# Replacements in a minibinder against L-fucose mutarotase

The target is L-fucose mutarotase from Pseudomonadota.

Target sequence: MLKGIDPLLTPELLMHLSAMGHGEWVAVVDANFTADYLSQGKPVVRLPGHSLERVCKAVLSVFPLAADVAQPVAFMRVCNSPEGHATEAQQAVIDLAVAEGLHPSHVESVERFAFYDKIKSASLLVQTGEGTAYGNAMFCKGVILF

Starting binder: QNFSENDSVEELEAGLKELKQIIRDYRRALRKNKSLSRQARAMIRVQIRLLRRQIREVRRLLRAARAAQ

This is the structural model for those sequences.
């Protein structure tokens, strides 16, 4: 445990988040996600027993969002849902991004199979205990201003 | 928010209106939200620059689309 660091940020998770470069993506995925297959050998950190919202809050407490990417936050759109639809878990992620200063329209709702393709390029996957369907989000790393 | 020569005049006009609204919302946040960090403010300013570039591109596409009618 470290002063000012969310206790959910384990040494393994902190190491991977810190090692990521500007423009790389971390994916935070639900309990049923096929993380080992879709990681393509990239790290998978497991945090069972924690919701999507709780894990995303911990990640965003140390992870800067890219300013030079139009949509540095993405979630998996529910199939056959209307434009603008978000589940409760997804809305919580949107609210976290807005608290970081991001306009809500700069959170991208990505079609399911396009989202799977996007995850294959992620540098890190974090598998949560989120039990609701479509409980998946991605974040693009920015730079820290001193 | 990708715009192309394949978009209709109506789609380009709607897109332009949306981009302008996002800029207005960001500018309002910079003026009114005192809890925004320095990091968040810097991000917003970069996002506004990107949006202004997108607006210039959409205006170019609109001129081309209108000339083709």
């Amino acid at each position: 445990m470290l002063k000012g660091i969310d206790p959910l940020l384990t040494p393994e998770l902190l190491m991977h988040l810190s090692a990521m470069g500007h423009g790389e993506w971390v994916a935070v995925v639900d309990a049923n996600f096929t993380a080992d297959y879709l990681s393509q050998g990239k790290p998978v950190v497991r945090l069972p027993g924690h919701s999507l919202e709780r894990v995303c809050k911990a990640v965003l407490s140390v992870f800067p969002l890219a300013a030079d990417v139009a949509q540095p936050v993405a979630f998996m759109r529910v199939c056959n849902s209307p434009e603008g639809h978000a589940t409760e878990a997804q809305q919580a992620v949107i609210d976290l991004a807005v608290a970081e200063g991001l306009h809500p329209s700069h959170v991208e709702s990505v079609e399911r199979f396009a989202f799977y393709d996007k995850i294959k390029s992620a540098s890190l996957l974090v598998q949560t205990g989120e039990g609701t369907a479509y409980g998946n989000a991605m974040f693009c790393k920015g730079v820290i201003l001193f | 928010q990708n715009f192309s020569e394949n978009d209709s005049v109506e789609e380009l006009e709607a897109g332009l209106k949306e981009l302008k609204q996002i800029i207005r919302d960001y500018r309002r946040a910079l003026r009114k939200n005192k809890s925004l960090s320095r990091q968040a403010r810097a991000m917003i300013r970069v996002q506004i620059r990107l949006l202004r570039r997108q607006i210039r591109e959409v205006r170019r596409l609109l001129r081309a689309a209108r000339a083709a009618q």

All structures and binding changes here come from a computer model judging predicted interfaces, and none has been measured.

## Trial 1: Y26H + L51V

In the starting template, binder Tyr26 lies against target His103 and His106, hydrogen bonding to the backbone of His103 and to His106. Binder Leu51 also rests on His106.

What Y26H + L51V produces is far weaker predicted binding, so the template stays. The model cannot place the variant reliably. Both side chains get shorter, which could leave His106 poorly covered, but their effects can't be separated.

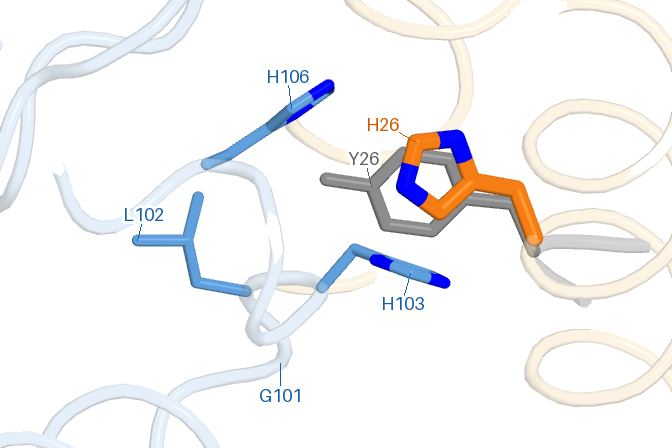
Y26H overlaid on the template's pose near target His103 and His106, with the old side chain gray, the new one orange and target residues blue. These views use one predicted model apiece and draw its polar contacts as dashes; the text goes by what most predictions agree on, which may be fewer bonds.

## Trial 2: Q39Y + A40T

Binder Gln39 touches target Leu145 and hydrogen bonds to the backbone of Val143 and Leu145. Binder Ala40 only grazes target Glu100 and Gly101.

Introducing Q39Y + A40T is predicted to lower binding sharply, and the pair is dropped. No dependable pose emerges. Glutamine's amide can both donate and accept hydrogen bonds along an exposed backbone, an arrangement that a tyrosine ring probably can't copy.

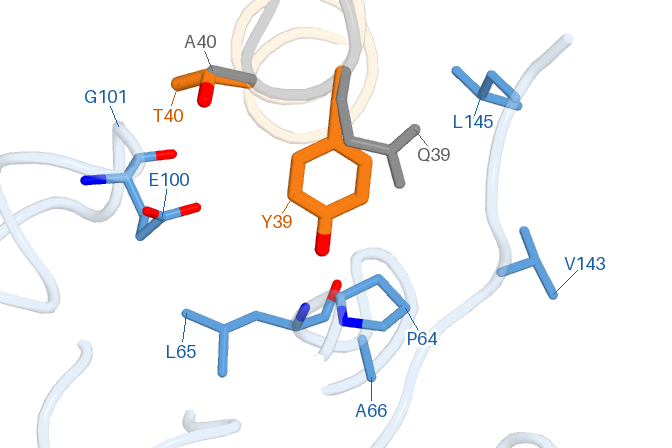
Q39Y + A40T overlaid on the template's pose, near target Glu100, Gly101, Val143 and Leu145.

## Trial 3: Q39V + L50T

These replacements remove binder Gln39, with its bonds to the target backbone, and Leu50, which leans on target Asp68.

With Q39V + L50T, the binder is expected to bind much less avidly, and the template is unchanged. The docking is uncertain. Valine has no side-chain hydrogen bonding, and both new residues are beta-branched, which tends to suit a helix poorly.

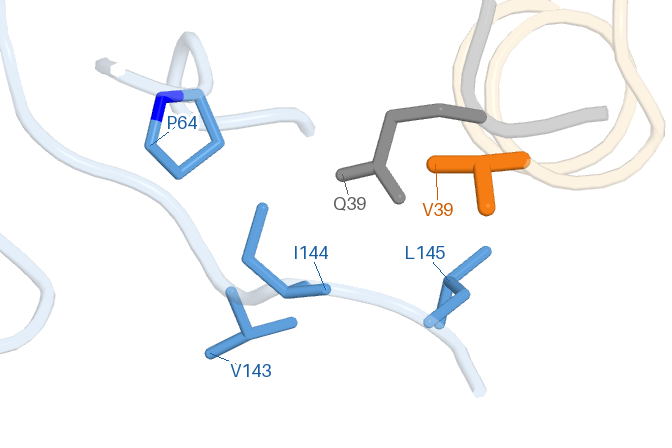
Q39V overlaid on the template's pose, near target Val143, Ile144 and Leu145.

## Trial 4: D25L + M43L

Binder Asp25 touches and hydrogen bonds to target His103. Binder Met43 lies against target Ala67, Gly101 and Leu102.

The predicted result of D25L + M43L is far weaker binding, so neither is kept. There is no trustworthy complex to inspect. Leucine can't supply the bond to His103, and at 43 its branched shape may fit less well than flexible methionine.

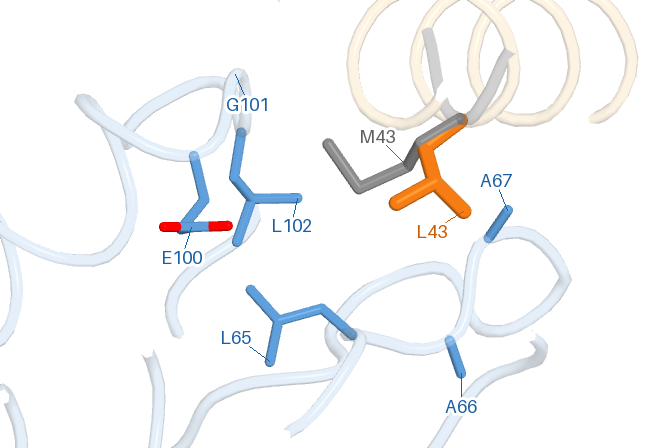
M43L overlaid on the template's pose, near target Ala67, Gly101 and Leu102.

## Trial 5: Y26L

This time binder Tyr26, which touches and hydrogen bonds to target His103 and His106, is replaced alone.

Introducing Y26L raises predicted binding, and the variant becomes the template. Leu26 keeps only a contact with His103. Elsewhere, binder Ala40 settles against target Glu100, Met43 reaches Leu65, and Val46 reaches Leu145. Binder Gln39 and Gln47 lose their bonds to the backbone of target Val143 and Val69 respectively, and binder Leu51 leaves His106.

The smaller side chain may let the binder's second helix seat differently, with better packing outweighing the lost hydrogen bonds.

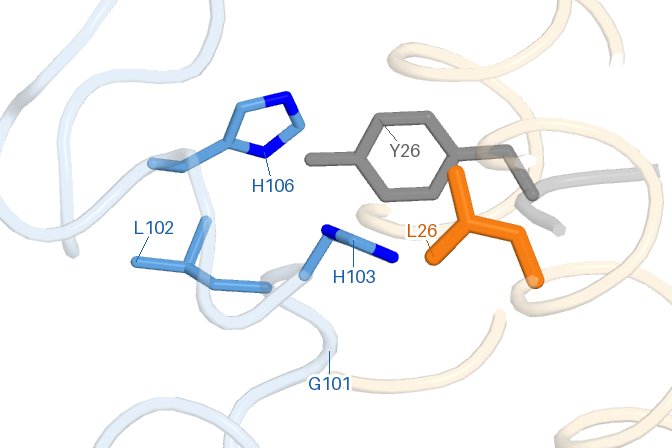
Y26L beside target Leu102, His103 and His106.

## Trial 6: L26H + Q39F + I44F

Binder Leu26 touches target His103, Gln39 touches Leu145 and bonds to its backbone, and Ile44 sits against Gly101.

With L26H + Q39F + I44F, the modelled binder holds the target far less avidly, and the set is discarded. No clear pose is found. Phe39 can't keep the backbone bond, and Phe44 may be too bulky for so close an approach to glycine, though no single cause is established.

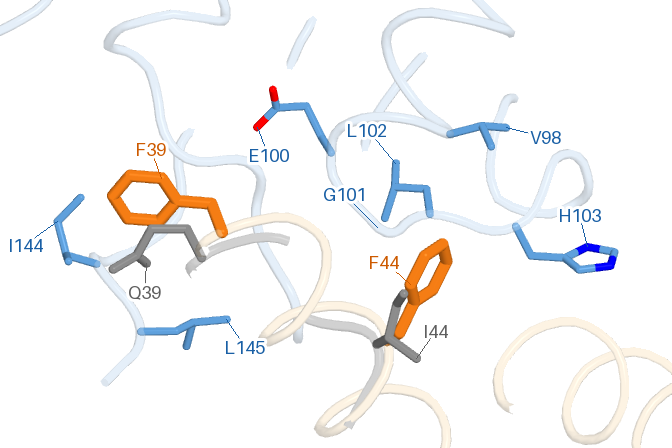
Q39F + I44F overlaid on the template's pose, near target Gly101, Ile144 and Leu145.

## Trial 7: M43F + V46I

Binder Met43 nestles among target Leu65, Ala67, Gly101 and Leu102, while binder Val46 touches Ala67 and Leu145.

What M43F + V46I produces is weaker computed binding, so the template stands. Phe43 keeps methionine's partners and adds target Ala66, and Ile46 keeps valine's. However, binder Gln39 loses its bond to the Leu145 backbone. The added bulk may prop the helix out of position.

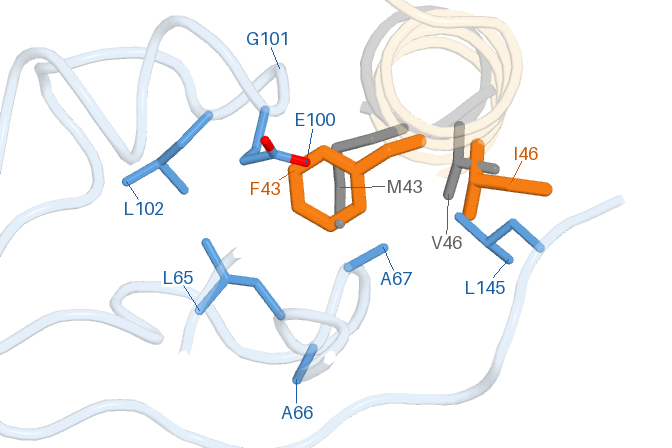
M43F + V46I among target Leu65, Ala66, Ala67, Leu102 and Leu145.

## Trial 8: D25E

Binder Asp25, a hydrogen-bond partner of target His103, is lengthened by one methylene.

Introducing D25E leaves predicted binding about the same, and the template keeps aspartate. Glu25 still touches and bonds to His103, although binder Gln47 loses its bond to target His106. The carboxylate seems to matter more here than its exact reach.

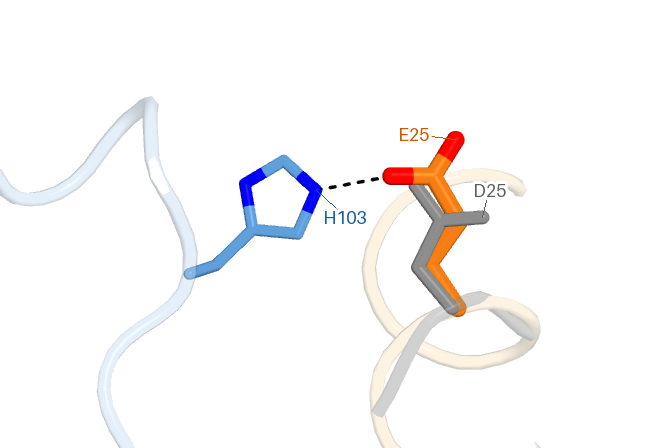
D25E beside target His103.

## Trial 9: I22R + L36K + Q39E

Binder Ile22 rests on target His103, Leu36 brushes Val98 and Ala99 from a loop, and Gln39 bonds to the Leu145 backbone.

With I22R + L36K + Q39E, binding is expected to be far less avid, and all are dropped. The model finds no settled arrangement. Charges now replace two hydrophobic side chains, and glutamate, despite resembling glutamine, normally can't donate a hydrogen bond. Any of these changes could contribute.

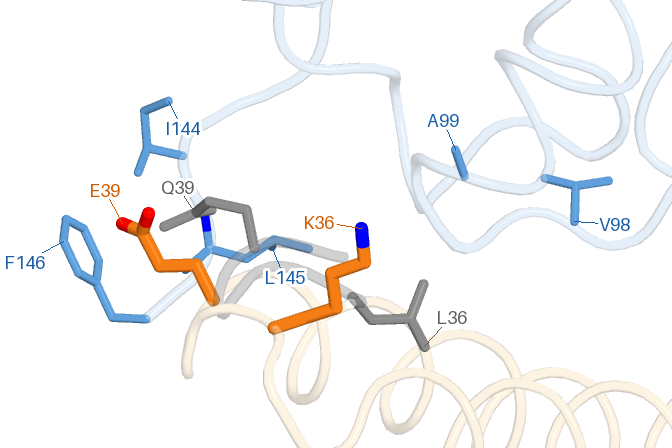
Q39E + L36K overlaid on the template's pose, near target Val98, Ala99 and Leu145.

## Trial 10: I22L + M43K

Binder Ile22 touches target His103, and Met43 occupies the patch formed by target Leu65, Ala67, Gly101 and Leu102.

I22L + M43K produces much weaker predicted binding, leaving the template in place. The pose is unreliable. Putting lysine's charge into a largely nonpolar patch looks the likelier problem, but I22L is not tested alone.

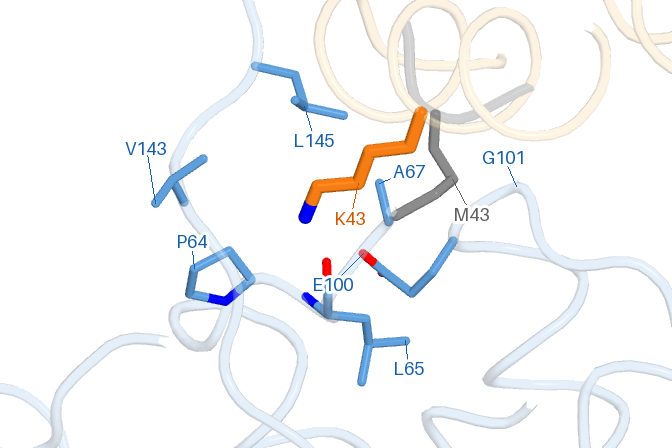
M43K overlaid on the template's pose, near target Leu65, Ala67 and Gly101.

## Trial 11: D25L + L26E

Binder Asp25 hydrogen bonds to target His103, while its neighbor Leu26 gives that residue a nonpolar contact.

Introducing D25L + L26E should, by the model, lower binding greatly, so it isn't retained. No convincing complex forms. The pair still offers an acid and a leucine, but in reverse order, which suggests that their placement around His103 matters.

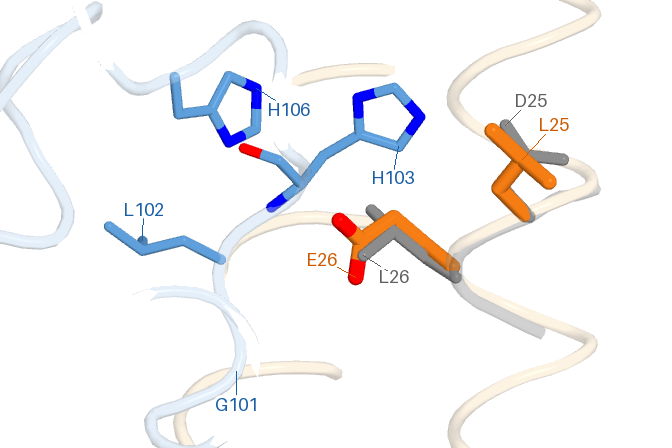
D25L + L26E overlaid on the template's pose, near target His103 and His106.

## Trial 12: L36F + A40L + Q47L

Binder Leu36 skims target Val98 and Ala99, Ala40 sits against Glu100, and Gln47 touches and hydrogen bonds to His106.

With L36F + A40L + Q47L, the binder is predicted to bind far less avidly, and the template is unchanged. Its placement is uncertain. Leu40 may crowd a spot sized for alanine, and Leu47 removes a polar group facing the target.

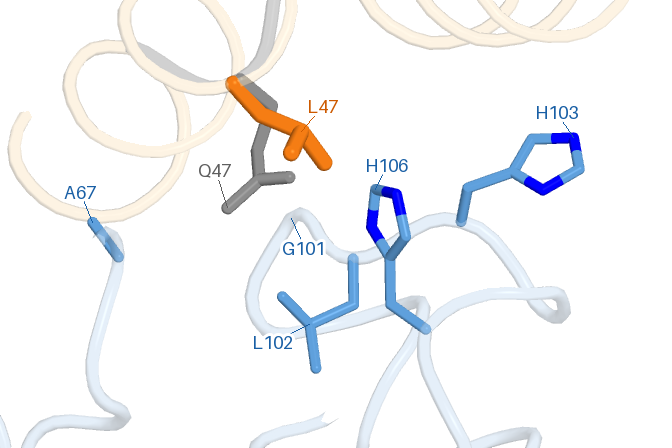
Q47L overlaid on the template's pose, near target Ala67 and His106.

## Trial 13: Q39Y

Binder Gln39, which touches target Leu145 and bonds to its backbone, is now replaced alone.

What Q39Y produces is far weaker modelled binding, so glutamine stays. This replacement is enough by itself to leave the binder without a credible pose. Together with the variants carrying valine, phenylalanine or glutamate here, it suggests that the site wants a slim, neutral amide.

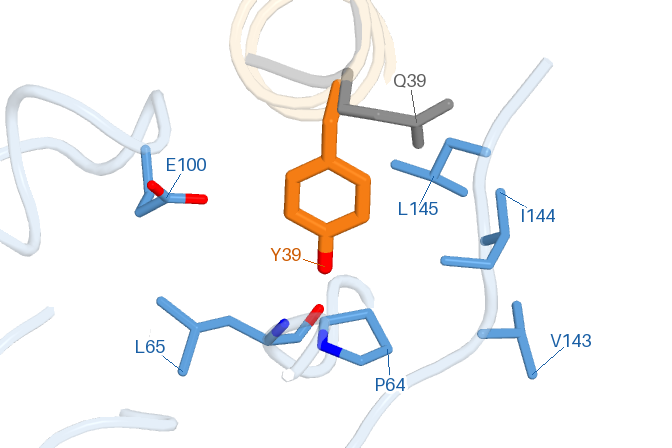
Q39Y overlaid on the template's pose, near target Val143, Ile144 and Leu145.

## Trial 14: S4D + L19R

Neither binder Ser4, in the opening loop, nor Leu19, in the first helix, makes lasting contact with the target.

Introducing S4D + L19R raises computed binding, and both join the template. The new residues also stay clear of the target, and binder Gln47 loses its bond to target His106. The contacts don't explain the gain, which might come from an effect on the binder's own fold.

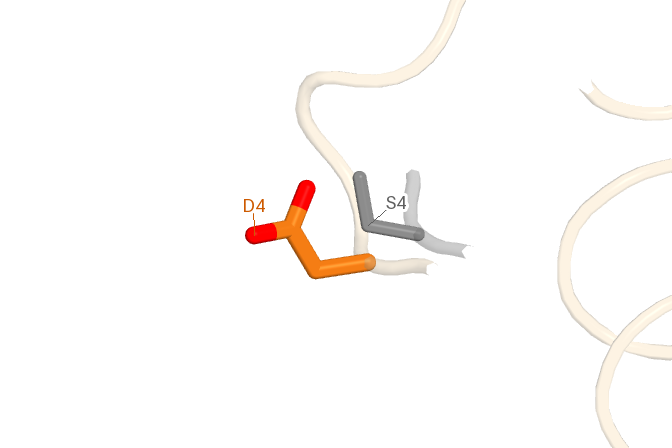
S4D, with no target residue close enough to be drawn.

## Trial 15: Q1S + L26Y + M43V

Binder Gln1 grazes target Ala70, and Leu26 touches His103. Binder Met43 now spans target Leu65, Ala67, Gly101, Leu102 and Leu145.

With Q1S + L26Y + M43V, predicted binding is much less avid, and the set is rejected. Ser1 has no steady partner. Tyr26 regains its bonds to His103 and His106 and touches Leu102. Binder Gln39 again bonds to the target's Val143 backbone, and Gln47 to the Val69 backbone and His106, though it no longer lies snugly against His106.

Val43, however, reaches only Ala67. The restored hydrogen bonds apparently can't offset the emptied patch, and tyrosine's return may itself cost something, given trial 5.

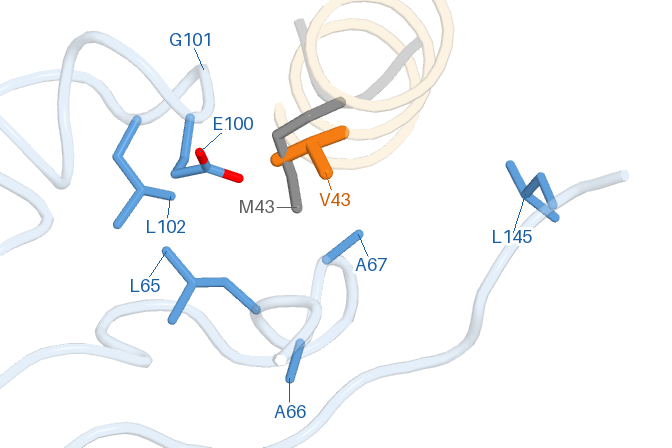
M43V near target Leu65, Ala67, Gly101, Leu102 and Leu145.

## Trial 16: D7S + L36F + Q47K

Binder Asp7 has no regular target contact, and Leu36 only brushes target Val98 and Ala99. Binder Gln47 touches target His106 and bonds to the Ala67 backbone.

What D7S + L36F + Q47K produces is tighter predicted binding, making this the template. Ser7 stays off the interface, while Phe36 rests firmly on Ala99. Lys47 bonds to the backbone of both Ala67 and Val69 and lies against Ala67 and His106.

Lysine's amino group suits exposed backbone carbonyls, and the ring at 36 probably adds useful nonpolar contact, but the credit can't be divided. The gain also suggests that L36F was not the main problem in trial 12.

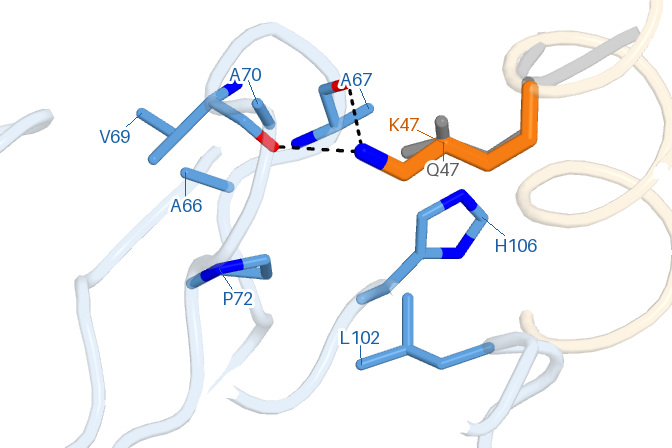
Q47K beside target Ala67, Val69 and His106.

## Trial 17: A42Y + M43V

Binder Ala42 sits against target Leu145, and Met43 stretches across target Leu65, Ala67, Gly101, Leu102 and Leu145.

Introducing A42Y + M43V is expected to lower binding steeply, so the template stays. The model offers no reliable pose. Tyrosine may be too large beside Leu145, while valine probably underfills methionine's patch again.

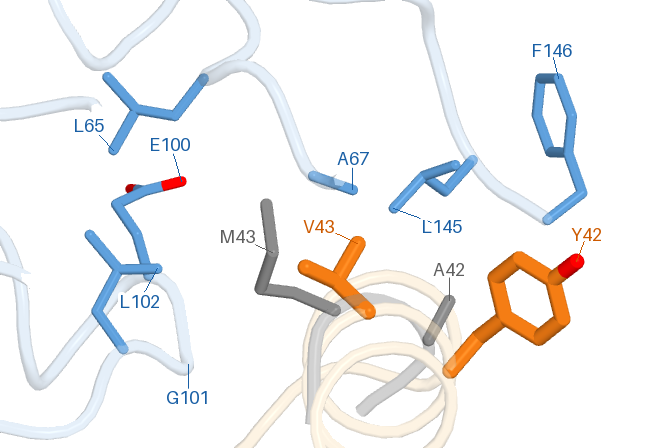
A42Y + M43V overlaid on the template's pose, near target Leu65, Ala67, Leu102 and Leu145.

## The resulting design

The best design overall comes from trial 16 and carries S4D + D7S + L19R + Y26L + L36F + Q47K. It is predicted to bind far better than the starting binder, with a confidently modelled interface.

Final binder: QNFDENSSVEELEAGLKERKQIIRDLRRALRKNKSFSRQARAMIRVKIRLLRRQIREVRRLLRAARAAQ

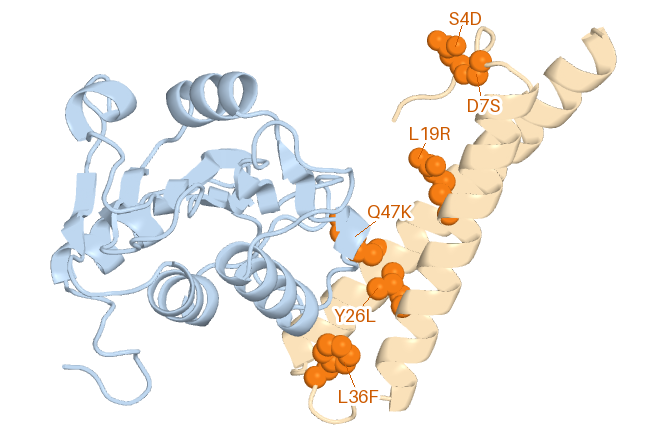
The final complex, with the target pale blue, the binder pale orange and side chains that differ from the start as orange spheres.

## What this target wants from a binder

Along the binder's second helix, the predictions favor flexible, nonpolar Met43 in the patch formed by target Leu65, Ala67, Gly101, Leu102 and Leu145. On either side, they favor polar groups that reach target backbone: Gln39 for Leu145 and Lys47 for Ala67 and Val69. Small Ala40 and Ala42, along with Ile44 and Val46, complete this face.

Around target His103, they favor an aspartate or glutamate at binder position 25 and leucine over tyrosine at 26, with Ile22 alongside. The best design also places aromatic Phe36 against target Ala99.

The clearest replacement to avoid is Q39Y. The predictions also disfavor other departures from Gln39 or Met43, extra bulk at 40, 42 or 44, polar residues at 26, and leucine at 25 or 47, although these were all tested in combinations. Avoid chasing hydrogen bonds at the expense of packing, since the modelled interface can lose some and still improve.